# Side-chain substitutions in a minibinder against NADH-quinone oxidoreductase subunit 2

The target was NADH-quinone oxidoreductase subunit 2 from Lachnospiraceae, or possibly one domain of it.

Target sequence: MKEEIREIIDYYSKQRNPQEQENIVAMLREIQEAEGCITMKVQEEAAEALGVKPSVLSCIIKRYPSLKEVDYAHEMVLCTGKSCQCKNSMEILDMVRKEFGISKDGISADGSFHLTTRNCLKQCRTSPNMLLDGELYANLTKEKVISLLEKRR

The starting binder was a helical miniprotein of 63 residues: GYFEDASKKDQIKLVRKRFIMLLMKKPGISDEELFKFVFKQSQYLSNKGIEALFDIYFAIIDN

The site on the target comprised Gln21, Ile24, Ser55, Val56, Cys59, Ile60 and Arg63 in helices, together with Gln19, Glu20, Gly51, Val52 and Lys53 in loops. All structures and effects described here came from prediction, and none was measured. Each step altered the parent sequence, meaning the best design up to that point, and was compared with it.

## 1. F58L

The binder's Phe58, in helix 3, rested against Arg63 of the target. Replacing it with leucine was computed to be unfavorable, and the parent sequence was kept. The variant could not be placed reliably on the target, so its contacts were unknown. An aromatic ring can lie flat against arginine's guanidinium group, an arrangement that leucine probably could not reproduce.

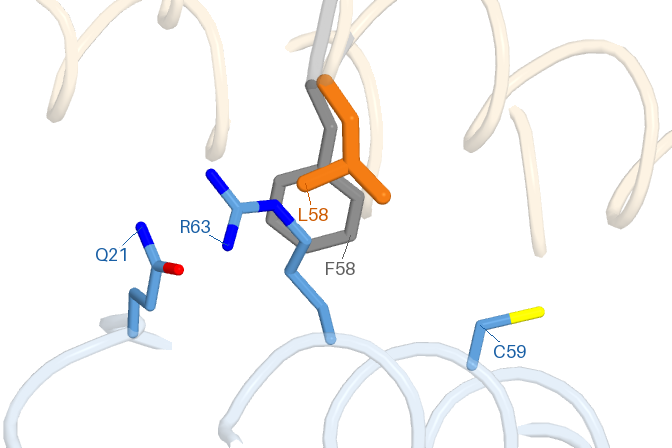
F58L is laid onto the parent's pose, with the old side chain gray, the new one orange, and target Gln21, Cys59 and Arg63 blue. Each close-up shows one of several predicted models, with close polar atoms joined by dashes; the text counts only contacts that most of the models share.

## 2. F54V

One turn earlier in helix 3, Phe54 packed against the target's Cys59. Valine here came out far behind in the prediction and was discarded. No dependable binding arrangement emerged. Valine is much shorter than phenylalanine and less suited to helices, so lost reach and a less stable helix were both plausible causes.

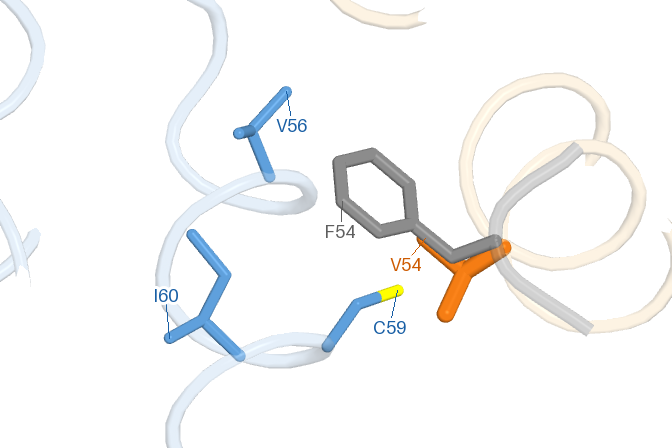
F54V is superimposed on the parent's pose beside target Val56, Cys59 and Ile60.

## 3. F54I and F58D

This step replaced both rings, which had contacted target Cys59 and Arg63, with isoleucine and aspartate respectively. The pair was computed to be strongly unfavorable, and the binder's placement became uncertain. Aspartate could in principle pair with arginine, but any such attraction apparently did not make up for the missing aromatic surface. The cost of each substitution could not be separated.

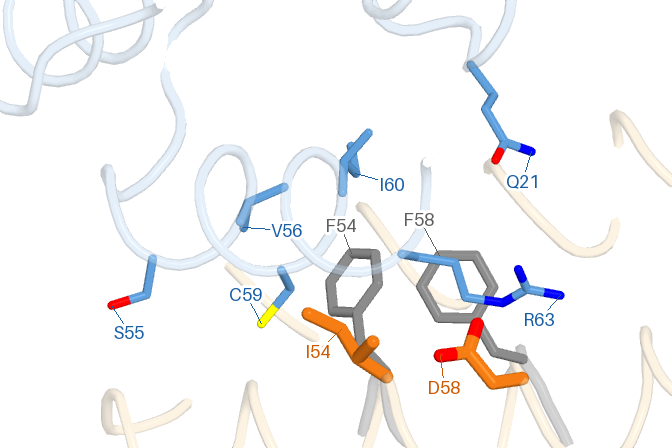
F54I and F58D are laid onto the parent's pose near target Val56, Cys59, Ile60 and Arg63.

## 4. D31Q

Asp31, in binder helix 2, had no consistent contact with the target. With glutamine in its place, the design came out ahead in the prediction and became the parent sequence.

Gln31 only grazed the target's Gln21. Elsewhere, binder Tyr57 settled against that same glutamine, and binder Glu32 came close to the like-charged target Glu20. Removing a negative charge may have eased the approach of helix 2 to this acidic edge of the site.

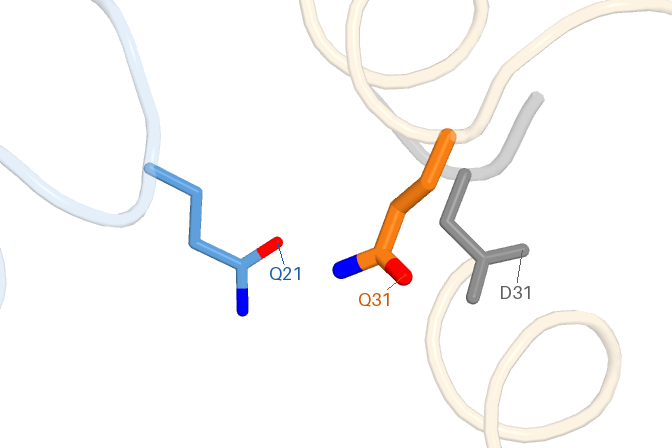
D31Q is shown with the target's Gln21.

## 5. L45E

Leu45 lay in the loop between binder helices 2 and 3, where its backbone formed a hydrogen bond with target Lys53. Glutamate at this position fell far behind in the prediction and was not kept. The backbone bond persisted, and binder Phe35 gained a contact with target Ile60, so the contacts did not explain the loss. Leucine may have supported the loop through nonpolar packing that a charged group could not supply.

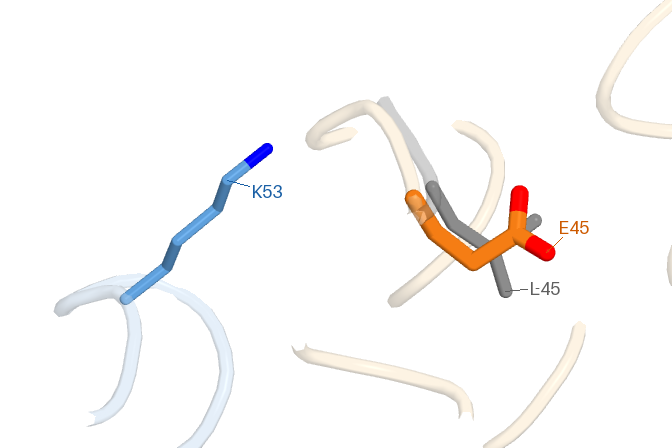
L45E appears beside the target's Lys53.

## 6. L45W

The same leucine, bonded through its backbone to target Lys53, was next exchanged for tryptophan. This was computed to be unfavorable, though less so than glutamate. Again the bond survived and binder Phe35 reached target Ile60, leaving no clear cause at the interface. Together, the two variants suggested that this loop preferred a nonpolar side chain of moderate size.

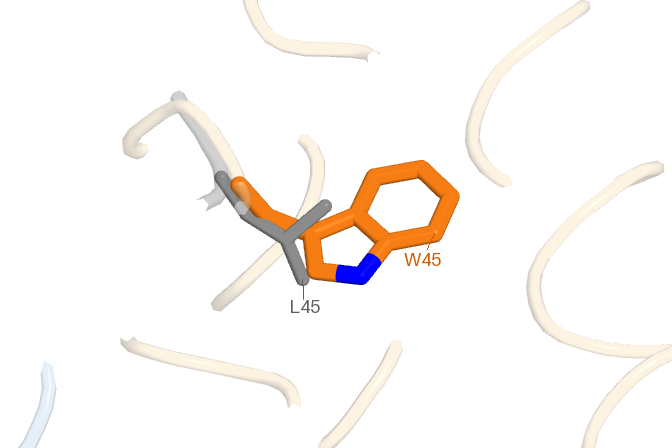
L45W is shown with no target residue near enough to be drawn.

## 7. E32Q

Glu32, in binder helix 2, sat near the negative charge of target Glu20. Changing it to glutamine left the prediction essentially level, and the parent sequence stood. Gln32 formed a hydrogen bond with Glu20, while target Ile60 gained contact with binder Phe35 and lost it with binder Phe54. The original repulsion may have been mild, as is common between charges exposed to water, or the small changes may have cancelled.

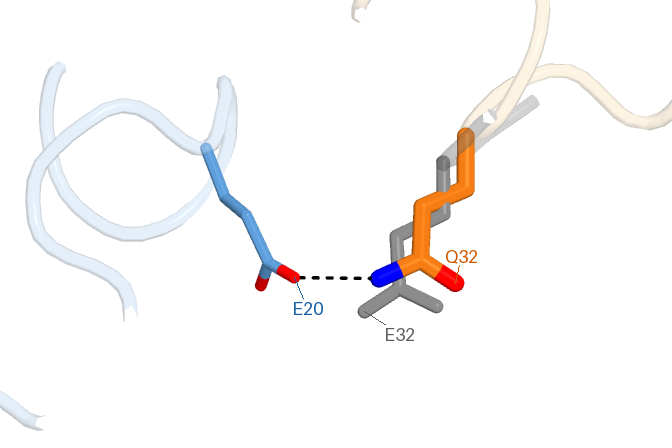
E32Q is drawn with the target's Glu20.

## 8. F58S

Serine replaced the helix 3 ring that lay against target Arg63. The variant came out behind in the prediction. Ser58 made a hydrogen bond to the arginine and binder Phe35 picked up target Ile60, but Phe35 lost target Glu20 and Ile24, and binder Tyr57 left target Gln21. A small polar contact seemed a poor exchange for broad aromatic packing.

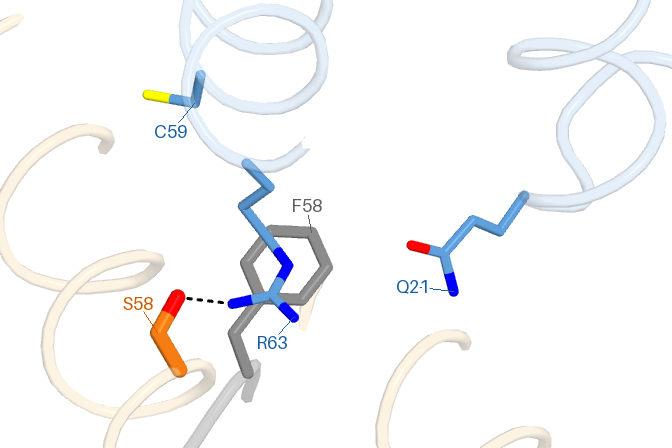
F58S is shown among target Gln21, Cys59 and Arg63.

## 9. I50S

Ile50, in binder helix 3, nestled against Lys53, Ser55 and Val56 of the target. Substituting serine was computed to be highly unfavorable, and no trustworthy model of the complex resulted. Isoleucine can cover both a valine and the hydrocarbon stem of a lysine, and serine was probably too small and polar to do so.

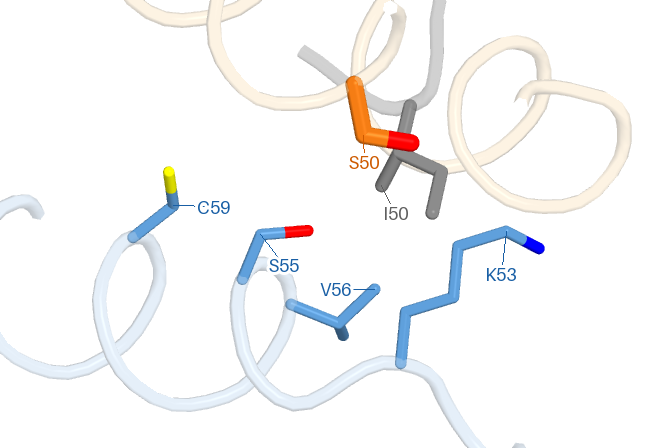
I50S appears with target Lys53, Ser55, Val56 and Cys59.

## 10. D62E

Near the end of binder helix 3, Asp62 formed a salt bridge with target Arg63. Lengthening it to glutamate made no appreciable difference to the prediction, so aspartate stayed. Glu62 kept the salt bridge, and binder Phe35 added a contact with target Ile60. The flexible arginine could presumably accommodate either length of acid.

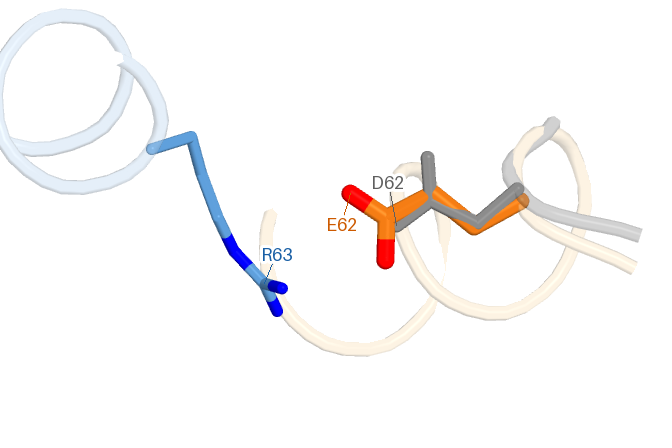
D62E is shown next to the target's Arg63.

## 11. F35R

Phe35, in binder helix 2, lay across target Glu20, Gln21 and Ile24. An arginine here put the design far behind in the prediction, with no reliable placement on the target. Although Glu20 offered an opposite charge, the ring had also covered nonpolar surface at Ile24, where burying a charged group would probably be costly.

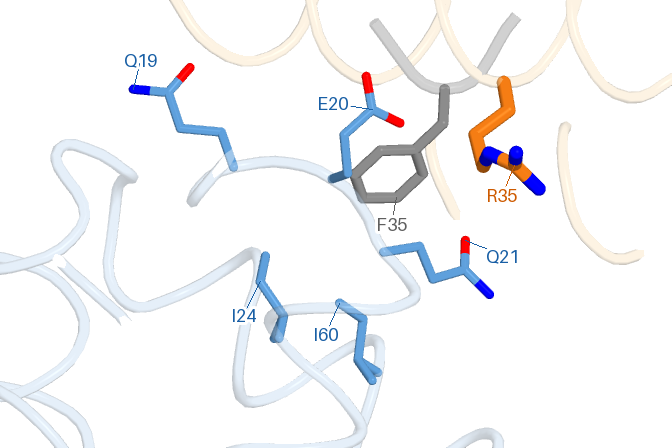
F35R is drawn with target Gln19, Glu20, Gln21, Ile24 and Ile60.

## 12. Q31E

The binder's Gln31, which brushed target Gln21, was changed to glutamate, a residue of nearly the same shape. The substitution was computed to be unfavorable, and glutamine was retained.

Glu31 held no lasting target contact, and the binder shifted. Its Phe35 left target Glu20 and Ile24 and met Arg63, its Phe39 met target Glu20 and Gln21, and its Glu32 moved away from Glu20. Since both aspartate and glutamate trailed glutamine, charge probably mattered more than length at position 31.

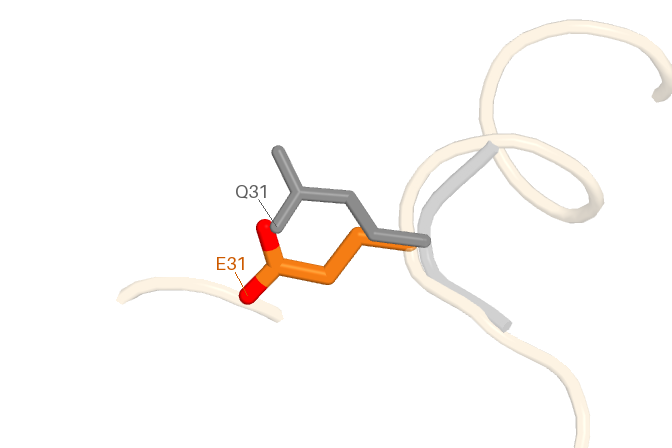
Q31E is shown with the parent binder laid onto the new pose and no target residue close enough to draw.

## 13. F35L and D62P

Leucine replaced binder Phe35, which touched target Glu20, Gln21 and Ile24, and proline replaced binder Asp62, the salt-bridge partner of target Arg63. The combination came out behind in the prediction.

Leu35 kept Glu20 and Gln21 but missed Ile24, and Pro62 made no stable target contact. Binder Tyr57 lost target Gln21, while binder Phe39 gained target Val56. Reduced packing, the missing salt bridge or proline's disruption of the helix end could each have contributed.

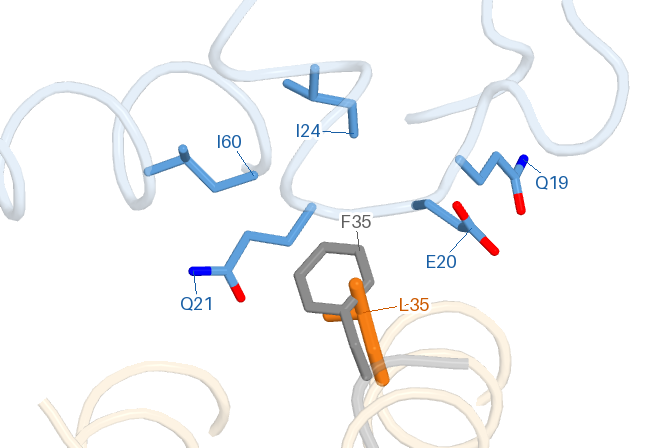
F35L is shown among target Gln19, Glu20, Gln21, Ile24 and Ile60.

## 14. F58K

This step put lysine in place of binder Phe58, which had leaned on target Arg63. It was computed to be strongly unfavorable, more so than leucine or serine, and the binding geometry was left unresolved. Lysine likely added repulsion from the arginine to the cost of losing the ring.

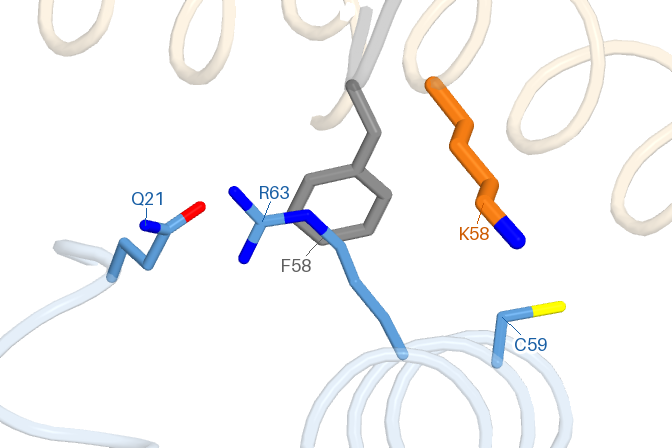
F58K is overlaid on the parent's pose near target Gln21, Cys59 and Arg63.

## 15. F39I and N47D

Phe39, in binder helix 2, contacted the target loop residues Gln19 and Val52. Asn47, early in helix 3, lay against target Ser55 and hydrogen-bonded to it. With isoleucine and aspartate in their respective places, the design came out far ahead in the prediction, and both substitutions joined Gln31 in the parent sequence.

Each new residue kept its predecessor's partners, so the contacts alone did not explain the gain. Isoleucine may have fitted the loops more compactly. Aspartate can accept a strong hydrogen bond from serine and often stabilizes the start of a helix. Neither substitution was tested alone, so the credit belonged to the pair.

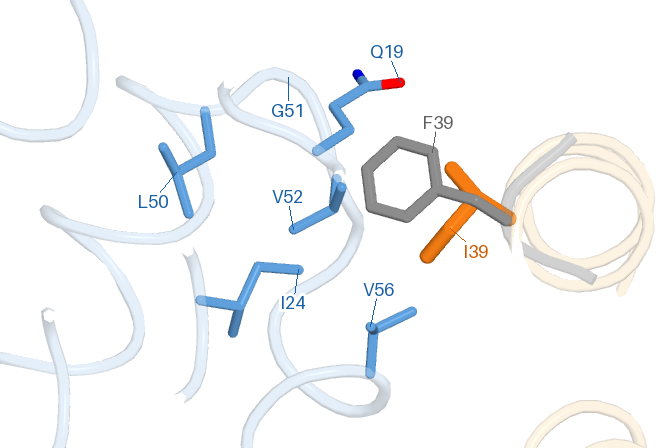
F39I is drawn with target residues including Gln19, Ile24, Val52 and Val56.

## 16. I50S

Serine was tried at position 50 of the new parent sequence, where isoleucine still contacted target Lys53, Ser55 and Val56. The variant again fell far behind in the prediction. Ser50 traded that packing for a hydrogen bond to Lys53, while binder Ile39 lost target Gln19 and binder Phe54 lost target Ile60. These wider losses suggested that Ile50 helped to seat both helices.

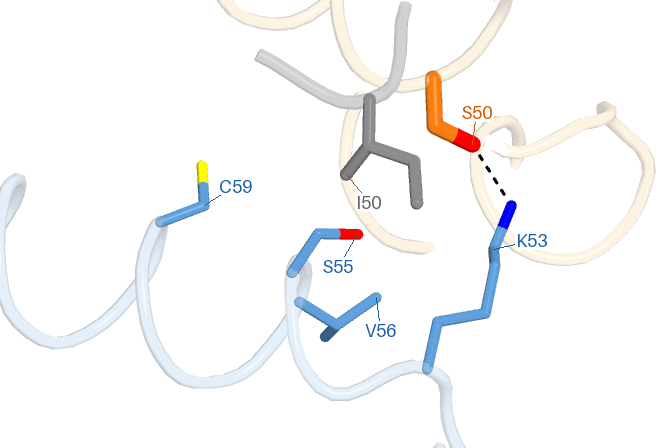
I50S is shown beside target Lys53, Ser55, Val56 and Cys59.

## 17. I39T and L45D

Threonine replaced binder Ile39, which touched target Gln19 and Val52, and aspartate replaced binder Leu45, whose backbone bonded to target Lys53. Together they were computed to be very unfavorable.

Thr39 only skimmed Gln19 and no longer reached Val52. Asp45 preserved the backbone bond, and binder Asp47 lost its packing against target Ser55. Less nonpolar surface at position 39 may have mattered, but step 5 suggested that an acid at position 45 could be costly by itself.

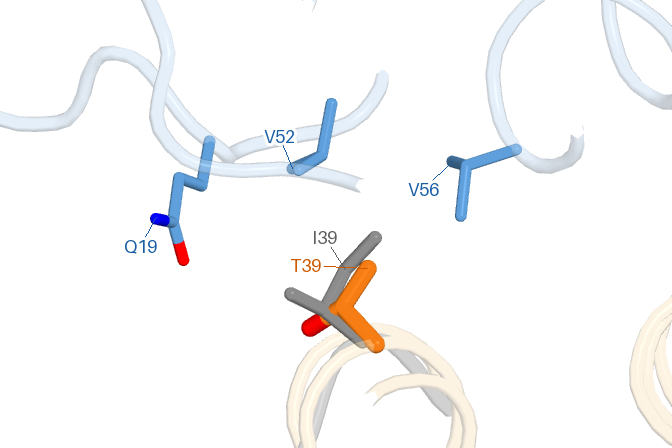
I39T appears with target Gln19, Val52 and Val56.

## 18. D47Q and I50W

In binder helix 3, glutamine replaced Asp47, the hydrogen-bond partner of target Ser55, and tryptophan replaced Ile50, which sat against target Lys53, Ser55 and Val56. The prediction placed this variant far behind, without a convincing bound arrangement. Tryptophan may have been too bulky for the space, although the change at position 47 could also have contributed.

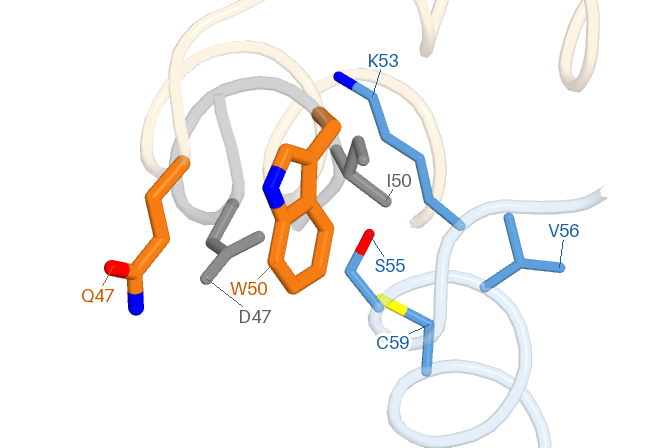
I50W and D47Q are shown with target Lys53, Ser55, Val56 and Cys59.

## 19. D47R and I50K

The same binder residues, Asp47 at target Ser55 and Ile50 against target Lys53, Ser55 and Val56, became arginine and lysine. This pair was computed to be strongly unfavorable and was not adopted. The binder could not be positioned with confidence. Positive charges near Lys53 may have been repelled, on top of the loss of isoleucine's packing.

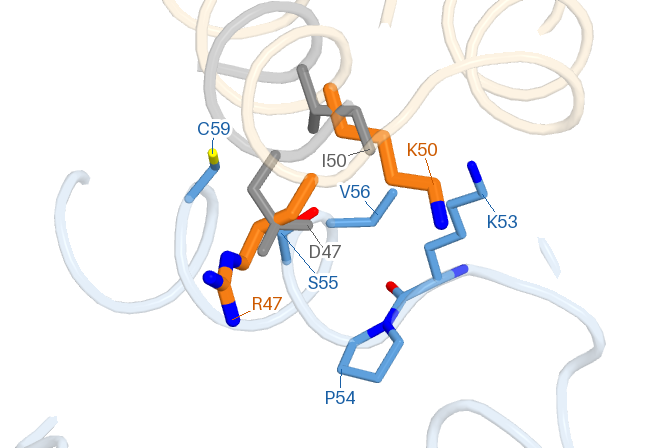
I50K and D47R are laid onto the parent's pose near target Lys53, Pro54, Ser55 and Val56.

## The final design and the target's preferences

The best design was the one from step 15, carrying D31Q, F39I and N47D. It came out far ahead of the start in the prediction, with a confidently modelled interface.

Final sequence: GYFEDASKKDQIKLVRKRFIMLLMKKPGISQEELFKFVIKQSQYLSDKGIEALFDIYFAIIDN

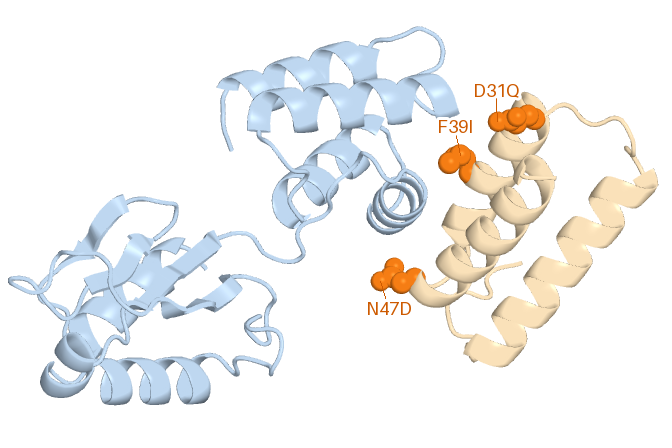
The final complex is shown with the target pale blue, the binder pale orange, and side chains that differ from the start as orange spheres.

The predictions favored a nonpolar core contributed by two binder helices. In helix 3, this meant a branched aliphatic Ile50 against target Lys53, Ser55 and Val56, an aromatic Phe54 over target Val56, Cys59 and Ile60, and an aromatic Phe58 against target Arg63. In helix 2, it meant the ring of Phe35 across target Glu20, Gln21 and Ile24. A compact Ile39 at target Gln19 and Val52 was favored jointly with Asp47 at target Ser55.

Around that core, the predictions preferred neutral glutamine at binder position 31 and leucine at 45. They accepted glutamate or glutamine at 32, and either acid at 62 opposite target Arg63. The final model also showed binder Glu4 in a salt bridge with target Lys53, binder Gln43 hydrogen-bonded to the backbone of target Gly51, and binder Tyr57 packed and hydrogen-bonded to target Gln21, though these positions were never varied.

The changes to avoid, as computed, were acids at binder positions 31 and 45, tryptophan at 45, positive charges at 35 and 58, and smaller side chains at 50, 54 and 58. Where serine traded core packing for a new hydrogen bond, the predictions favored the packing.